# Fitting a minibinder to an FMN-binding protein

The surface this binder covers has a hydrophobic middle, formed by strand residues and a neighboring helix, with charged side chains around its rim. It belongs to a pyridoxamine 5'-phosphate oxidase-related FMN-binding protein, and the binder is a helical miniprotein of 63 residues.

Target sequence: MFSPALQRNFSEADEQGTVSEIVSFLQENPVVSLATIDHGKPRVRPVLFMLEENGRLYFCTANAKNMFHQLQEDPSVEFCSVSKETKTMRISGDVVFSGDRSIKERIIAGNDLVRSIYQRADNPVFEVFYIEHGTVDVVDSPGLSARIREF

Starting binder: MNEKQRELFKVLIKLGKKLNIKTAEEFFNSGLYPLVKDYSGMTDSDLTPVIKELIKYYEEKEK

The predicted pose of the binder on its target:
């Protein structure tokens, strides 16, 4: 017998376990390649993973950068990070820009590089965005099939 | 190096320690240089003295 309540609980636990795996990997491998769409063309650059809160994976940029404008026009992205052990994680979905002052202050306080650039969380060029839902593709080592999950 | 460059040098040493970077080769393979260039907006000319000092730092640690 199939219960809708049981199905919902299983799906939520799966997503929480997936987010935990993503966070653990990004904490160890926080320099991440970010692909964006620019009028149908791919663009890529490195970004730095900042923090997770409530299933949201946070990053930052400056609003004068091409990637900021690209993300305003099309929020569809893919992140790619590779560990020293050649484990590969790709994360795709849509990003959302956030004005949450608490998150911006935590990023400035917790990241010396970001703080050296922007100084203060209320710097008008300092922009924060997150990915909350999407697809993660993990290859645990070269030659293995990808493990693909939703979160 | 000027004050901004010295501050960046210190930040990069601290970040390298957090990422368990032990050699100049590991630093350059980490993606940190293009990240820092992009984030800071500094030119290669501005960054060169910082990078030279960073290489000296890691070479000294390898002894």
């Amino acid at each position: 017998m199939f219960s809708p309540a049981l199905q919902r609980n299983f799906s939520e636990a799966d997503e929480q376990g997936t987010v935990s795996e993503i966070v653990s990997f990004l904490q160890e491998n926080p320099v991440v390649s970010l692909a964006t769409i620019d009028h149908g063309k791919p663009r890529v650059r490195p970004v730095l993973f900042m923090l997770e809160e409530n299933g949201r994976l946070y990053f930052c940029t400056a609003n004068a950068k091409n990637m900021f404008h690209q993300l305003q026009e099309d929020p569809s992205v893919e992140f790619c990070s590779v560990s020293k052990e050649t484990k590969t994680m790709r994360i795709s979905g849509d990003v959302v820009f956030s004005g949450d002052r608490s998150i911006k202050e935590r990023i400035i306080a917790g990241n010396d590089l970001v703080r050296s650039i922007y100084q203060r969380a209320d710097n008008p060029v300092f922009e924060v965005f997150y990915i909350e839902h999407g697809t993660v593709d993990v290859v645990d080592s070269p030659g293995l099939s990808a493990r693909i999950r939703e979160f | 190096m000027n004050e901004k460059q010295r501050e960046l040098f210190k930040v990069l040493i601290k970040l390298g320690k957090k990422l368990n970077i032990k050699t100049a080769e590991e630093f350059f393979n980490s993606g940190l240089y293009p990240l820092v260039k992009d984030y800071s907006g500094m030119t290669d000319s501005d960054l060169t003295p910082v990078i030279k000092e960073l290489i000296k730092y890691y070479e000294e640690k390898e002894k």

Nothing here is measured in an assay: all structures and effects on binding are a model's predictions. Each mutant is compared with the parent sequence, meaning the best design so far, and its swaps are dropped unless it becomes the new parent. All swaps are in the binder.

## Helix 3 and the target's strands

Problem: Binder E7 grazes target S116, while binder L35 nestles against target V31, P46, V47 and L48. What do E7L and L35E do together?

Solution: They are expected to reduce affinity sharply, and the mutant has no reliable bound position. A carboxylate probably pays heavily for shedding water in this nonpolar patch, though E7L may contribute.

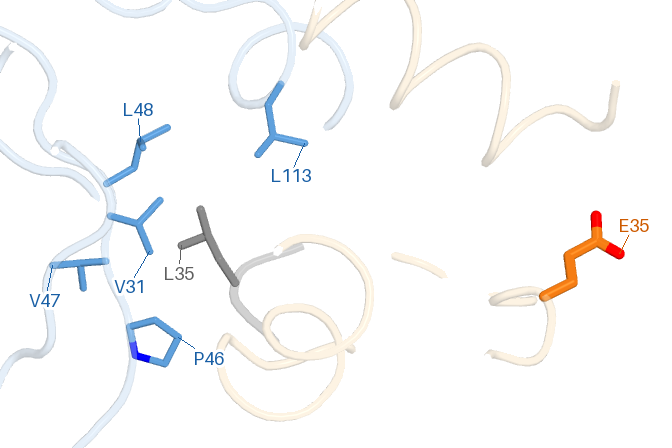
L35E overlaid on the parent's pose, with the old side chain gray, the new one orange, and target V31, P46, V47, L48 and L113 blue. These views use one predicted model apiece and draw its polar contacts as dashes; a bond that most other predictions lack is treated as absent in the text.

Problem: Binder Y39 lies against target V47, L48 and I117 and hydrogen-bonds to the L48 backbone. How does Y39E fare?

Solution: This swap is expected to reduce affinity. The glutamate finds a hydrogen bond to target Y118, which in this parent apparently cannot repay the loss of the tyrosine's contacts.

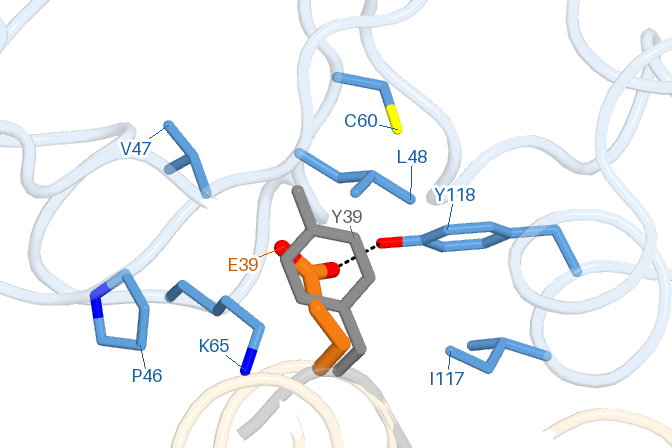
Y39E among target V47, L48, I117 and Y118.

Problem: What if L35V shortens the binder leucine that covers target V31, P46, V47 and L48?

Solution: Predicted affinity is about the same. Valine keeps V31 and P46 but lets go of the others, and packing is also lost between binder K14 and target D112 and between binder V36 and target L113. A smaller nonpolar side chain seems sufficient here.

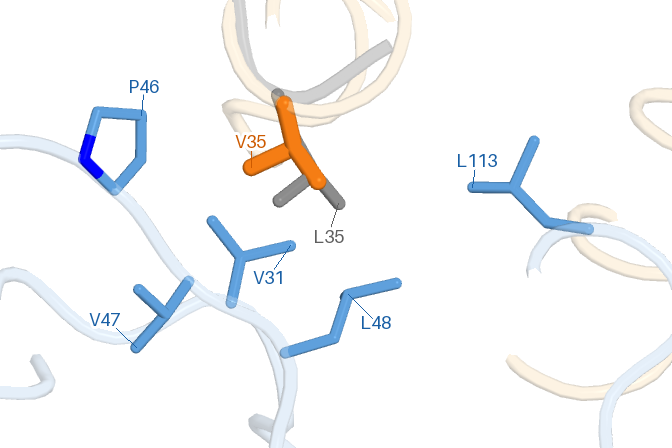
L35V beside target V31, P46, V47, L48 and L113.

Problem: Binder V11, on helix 1, rests on target D112 and L113. What happens when V11R accompanies L35E over the strand patch?

Solution: The pair is expected to reduce affinity greatly, leaving no trustworthy model of the complex. Both swaps put charge against nonpolar surface, so either could be responsible.

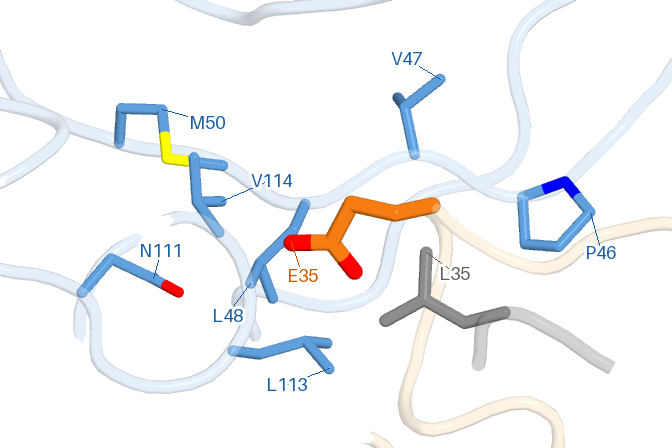
L35E overlaid on the parent's pose near target P46, V47, L48 and L113.

Problem: Binder P34 only brushes target P46. What comes of placing an aromatic ring there with P34F?

Solution: A large drop in affinity is expected. Phenylalanine makes no more of P46 than proline does, and binder L35 loses target V31. Proline may help shape this stretch of helix 3 and so position its neighbors.

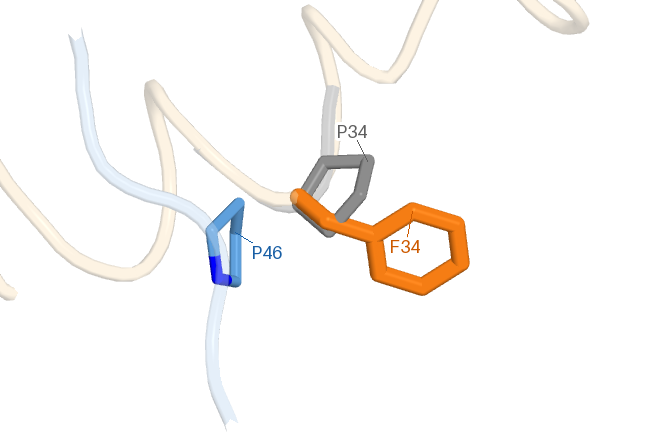
P34F next to target P46.

Problem: Binder L32 leans on target V31. How does the interface respond to L32K?

Solution: Lysine is expected to reduce affinity severely, and the binder can no longer be placed with confidence. The likely cause is that a valine offers nothing to offset a partly buried charge.

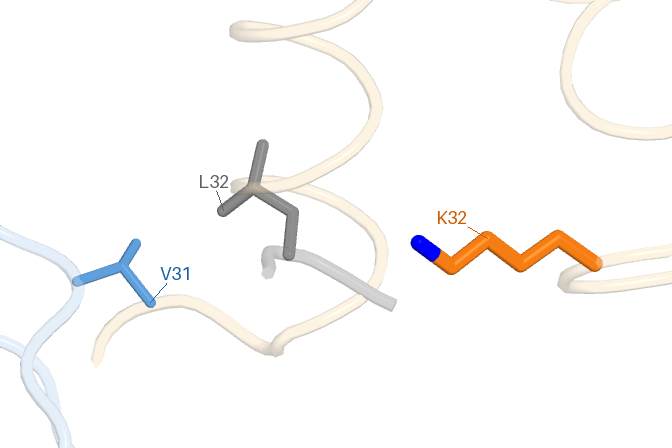
L32K overlaid on the parent's pose beside target V31.

## Around the rim: target D112, K65 and K84

Problem: What does V11K do alone, at the binder valine that meets target D112 and L113?

Solution: It is expected to reduce affinity steeply, with no dependable binding arrangement. Although D112 might look like a partner for lysine, this position probably needs nonpolar contact with L113.

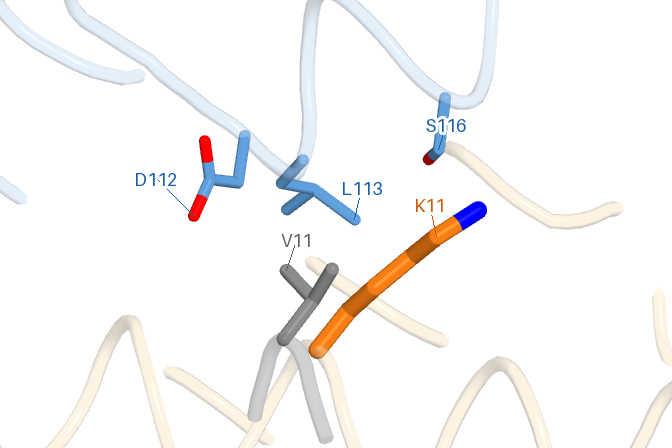
V11K facing target D112, L113 and S116.

Problem: Binder V11 touches target D112 and L113, and binder D38 holds target K65 through a salt bridge and a backbone hydrogen bond. What follows from V11I with D38E?

Solution: This mutant is expected to enhance affinity greatly, and it becomes the parent sequence. I11 keeps the valine's partners, while E38 retains both links to K65 and adds packing against target R45 and P46. Binder K14 and V36 lose their packing on target D112 and L113, respectively. Each swap adds a carbon while preserving the chemistry, which plausibly improves the fit, but the credit cannot be divided.

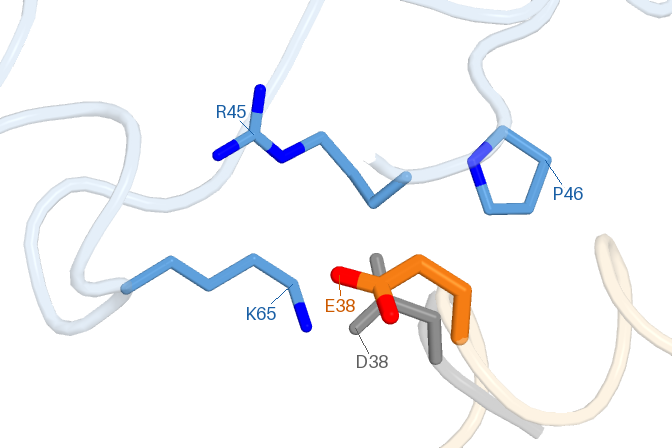
D38E with target R45, P46 and K65.

Problem: Binder S30 ends helix 2 and G31 follows in a loop, both just skimming target V31. What is the effect of S30I plus G31I?

Solution: Expected affinity falls a long way, and no convincing complex emerges. Branched side chains may crowd the turn or forbid a backbone shape that glycine allows, though neither swap is tested alone.

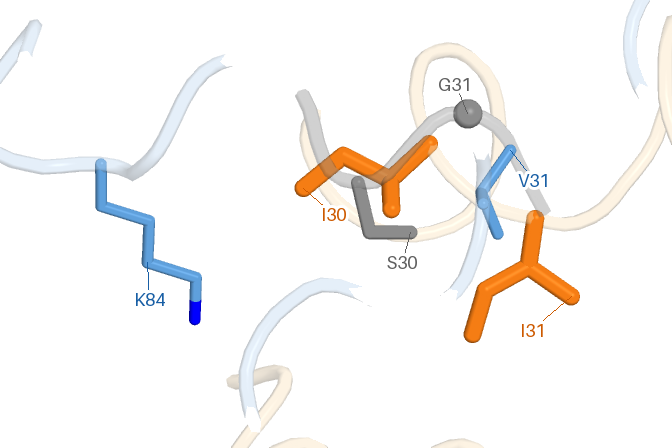
S30I and G31I near target V31 and K84.

Problem: Binder Y39 still contacts target V47, L48 and I117. What does Y39E do now that I11 and E38 are present?

Solution: This time it is expected to leave affinity roughly unchanged. E39 forms a salt bridge with target K65 as binder E38 loses its own, so the lysine merely changes partners. The cost of removing tyrosine seems to depend on the surrounding sequence, and the contacts do not fully explain why.

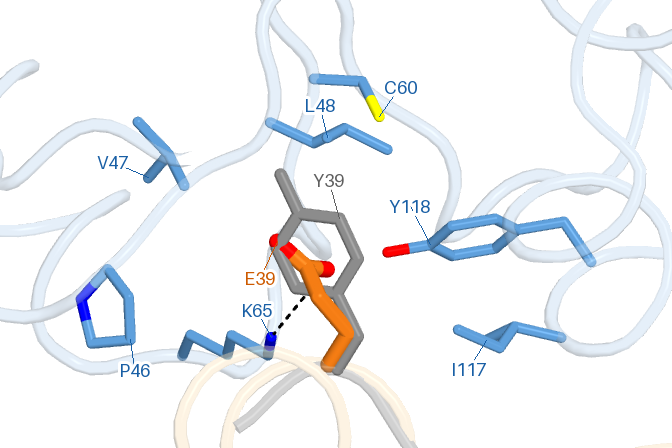
Y39E with target V47, L48, K65 and I117.

Problem: Binder E26, on helix 2, makes glancing contact with target K84. Does E26D matter?

Solution: Little change in affinity is expected. Aspartate keeps the charge and the same faint contact, suggesting that this position contributes little through its length.

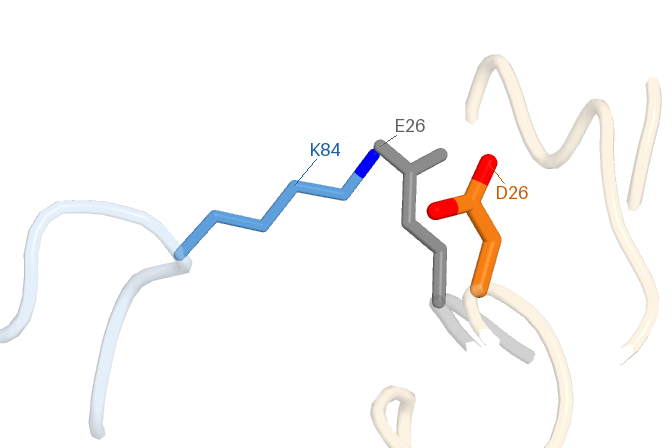
E26D beside target K84.

## Helices 1 and 3 over target L48 and L113

Problem: Binder L15, on helix 1, has no consistent contact with the target. What does L15M bring?

Solution: The swap is expected to enhance affinity, and it joins I11 and E38 in the parent sequence. Methionine reaches target L48 and L113, and binder V36 regains L113. The longer, flexible side chain probably fills nonpolar space that leucine cannot reach.

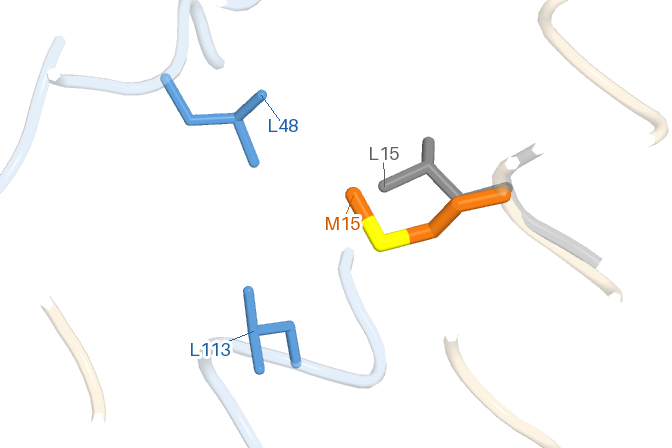
L15M with target L48 and L113.

Problem: Binder I11 sits on target D112 and L113, and binder L32 on target V31. What if both shrink, through I11A and L32V?

Solution: Together they are expected to reduce affinity substantially. A11 keeps only D112, and V32 hardly reaches V31. New hydrogen bonds from binder K18 and Y39 to the backbones of target G110 and C60, respectively, apparently cannot make up for lost hydrophobic contact at one or both sites.

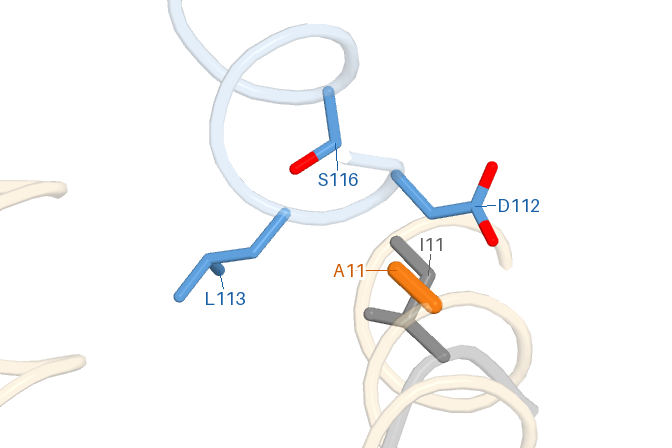
I11A opposite target D112, L113 and S116.

Problem: Binder Y33 has no lasting target partner, whereas L35 covers the strand patch. How does Y33M combine with L35V?

Solution: Affinity is expected to hold about level. M33 also stays clear of the target, and V35 contacts target V31, P46, V47 and L48, although binder M15 loses target L113. Valine again looks acceptable without offering a gain.

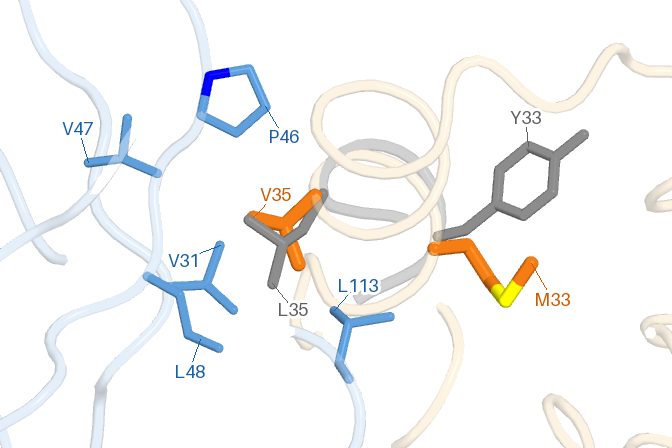
L35V and Y33M, with target V31, P46, V47, L48 and L113.

Problem: Binder L35 occupies the strand patch, and E38 engages target R45, P46 and K65. What happens when L35Y and E38W make both aromatic?

Solution: The combination is expected to reduce affinity markedly. Y35 adds target L113, but W38 cannot form the K65 salt bridge. Binder Y39 also loses its packing on target V47 and L48 and its backbone hydrogen bond. Crowding, the missing charge or both could explain the result.

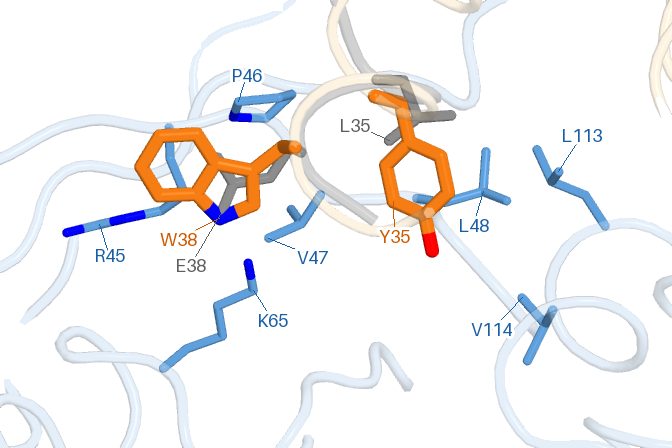
L35Y and E38W among target R45, P46, V47, L48, K65 and L113.

## The binder's flanks and their neighbors

Problem: Binder E26 still only skirts target K84. How does E26D behave in the parent carrying M15?

Solution: Predicted affinity hardly moves. D26 has no persistent target contact, which supports the idea that this touch on K84 is dispensable.

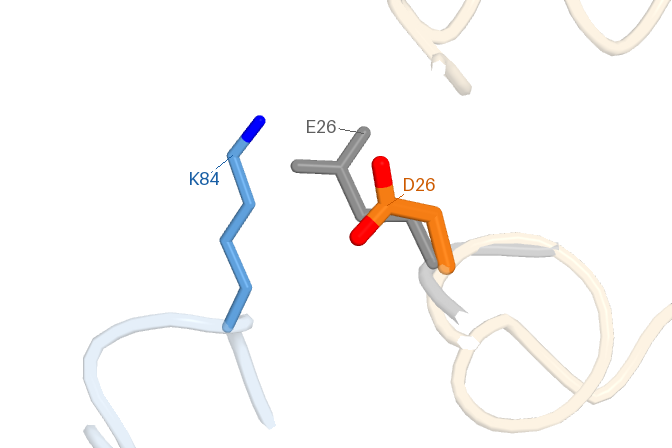
E26D and target K84.

Problem: Binder M15 spans target L48 and L113, while S30 lightly touches target V31. What do M15Y and S30V do?

Solution: They are expected to reduce affinity strongly. Y15 keeps L48 and hydrogen-bonds to target N111, but neither it nor binder V36 packs against L113. V30 merely grazes target V31 and K84. A rigid ring may fit less well than methionine, though valine could also disturb the end of helix 2.

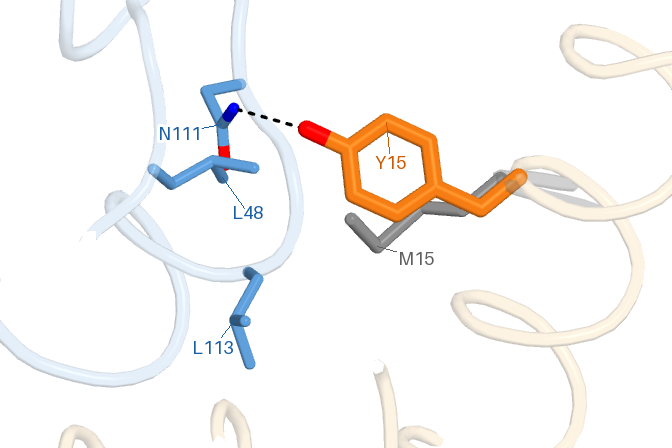
M15Y near target L48, N111 and L113.

Problem: Binder G16, in helix 1, makes no regular contact with the target. What is the consequence of G16Y?

Solution: A major loss of affinity is expected. Tyrosine finds no target partner, and binder V36 slips off target L113. The contacts explain little, but the added bulk may upset how the binder's own helices fit together.

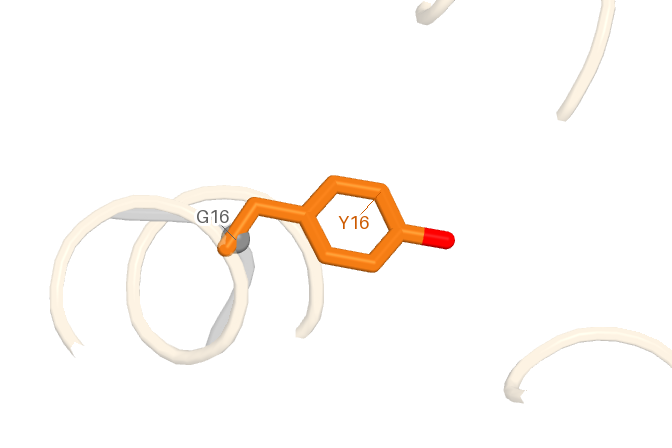
G16Y, with no target residue close enough to be drawn.

Problem: Binder E38 lies along target R45 and P46 and pairs with K65. What does reversing its charge with E38R do?

Solution: The reversal is expected to reduce affinity. Arginine preserves the packing and the backbone hydrogen bond, but gives up the salt bridge and brings positive charge close to R45. Electrostatics is therefore the likely cause.

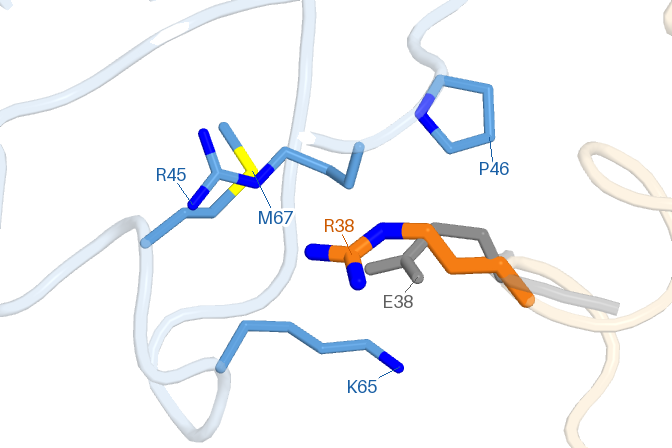
E38R beside target R45, P46, K65 and M67.

## What this target wants

The best design carries V11I, L15M and D38E. Together these swaps are expected to enhance affinity greatly over the start, and the interface is predicted with confidence.

Final binder: MNEKQRELFKILIKMGKKLNIKTAEEFFNSGLYPLVKEYSGMTDSDLTPVIKELIKYYEEKEK

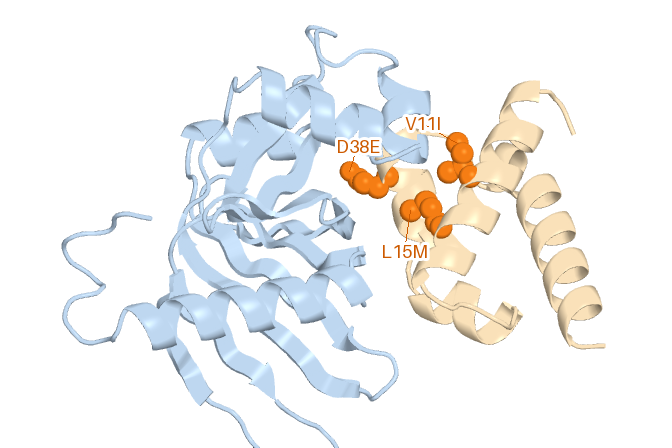
The whole final complex, with the target pale blue, the binder pale orange, and the side chains from V11I, L15M and D38E as orange spheres.

The predictions favor a nonpolar center of moderate-sized side chains. On helix 1, that means isoleucine at binder position 11 against target D112 and L113, and flexible methionine at 15 reaching L48 and L113. On helix 3, it means leucine at 32 against target V31, and leucine or valine at 35 over V31, P46, V47 and L48. Binder V36 adds to the cover on target L113. Tyrosine is the safer choice at 39, although glutamate matches it in one background.

At the rim, the predictions favor an acidic residue at binder position 38, where glutamate pairs with target K65 while lying along R45 and P46. The final model also keeps contacts that no swap tests directly: binder K14 with target D112, L19 with P30, and N20 with K84.

They argue against charge at binder positions 11 and 32, probably also at 35, and against positive charge at 38. Shrinking 11 and 32 together is disfavored, as is making both 35 and 38 aromatic. Binder G16, S30, G31 and P34 are best spared bulky replacements: they scarcely meet the target, but may hold the binder in the shape that does.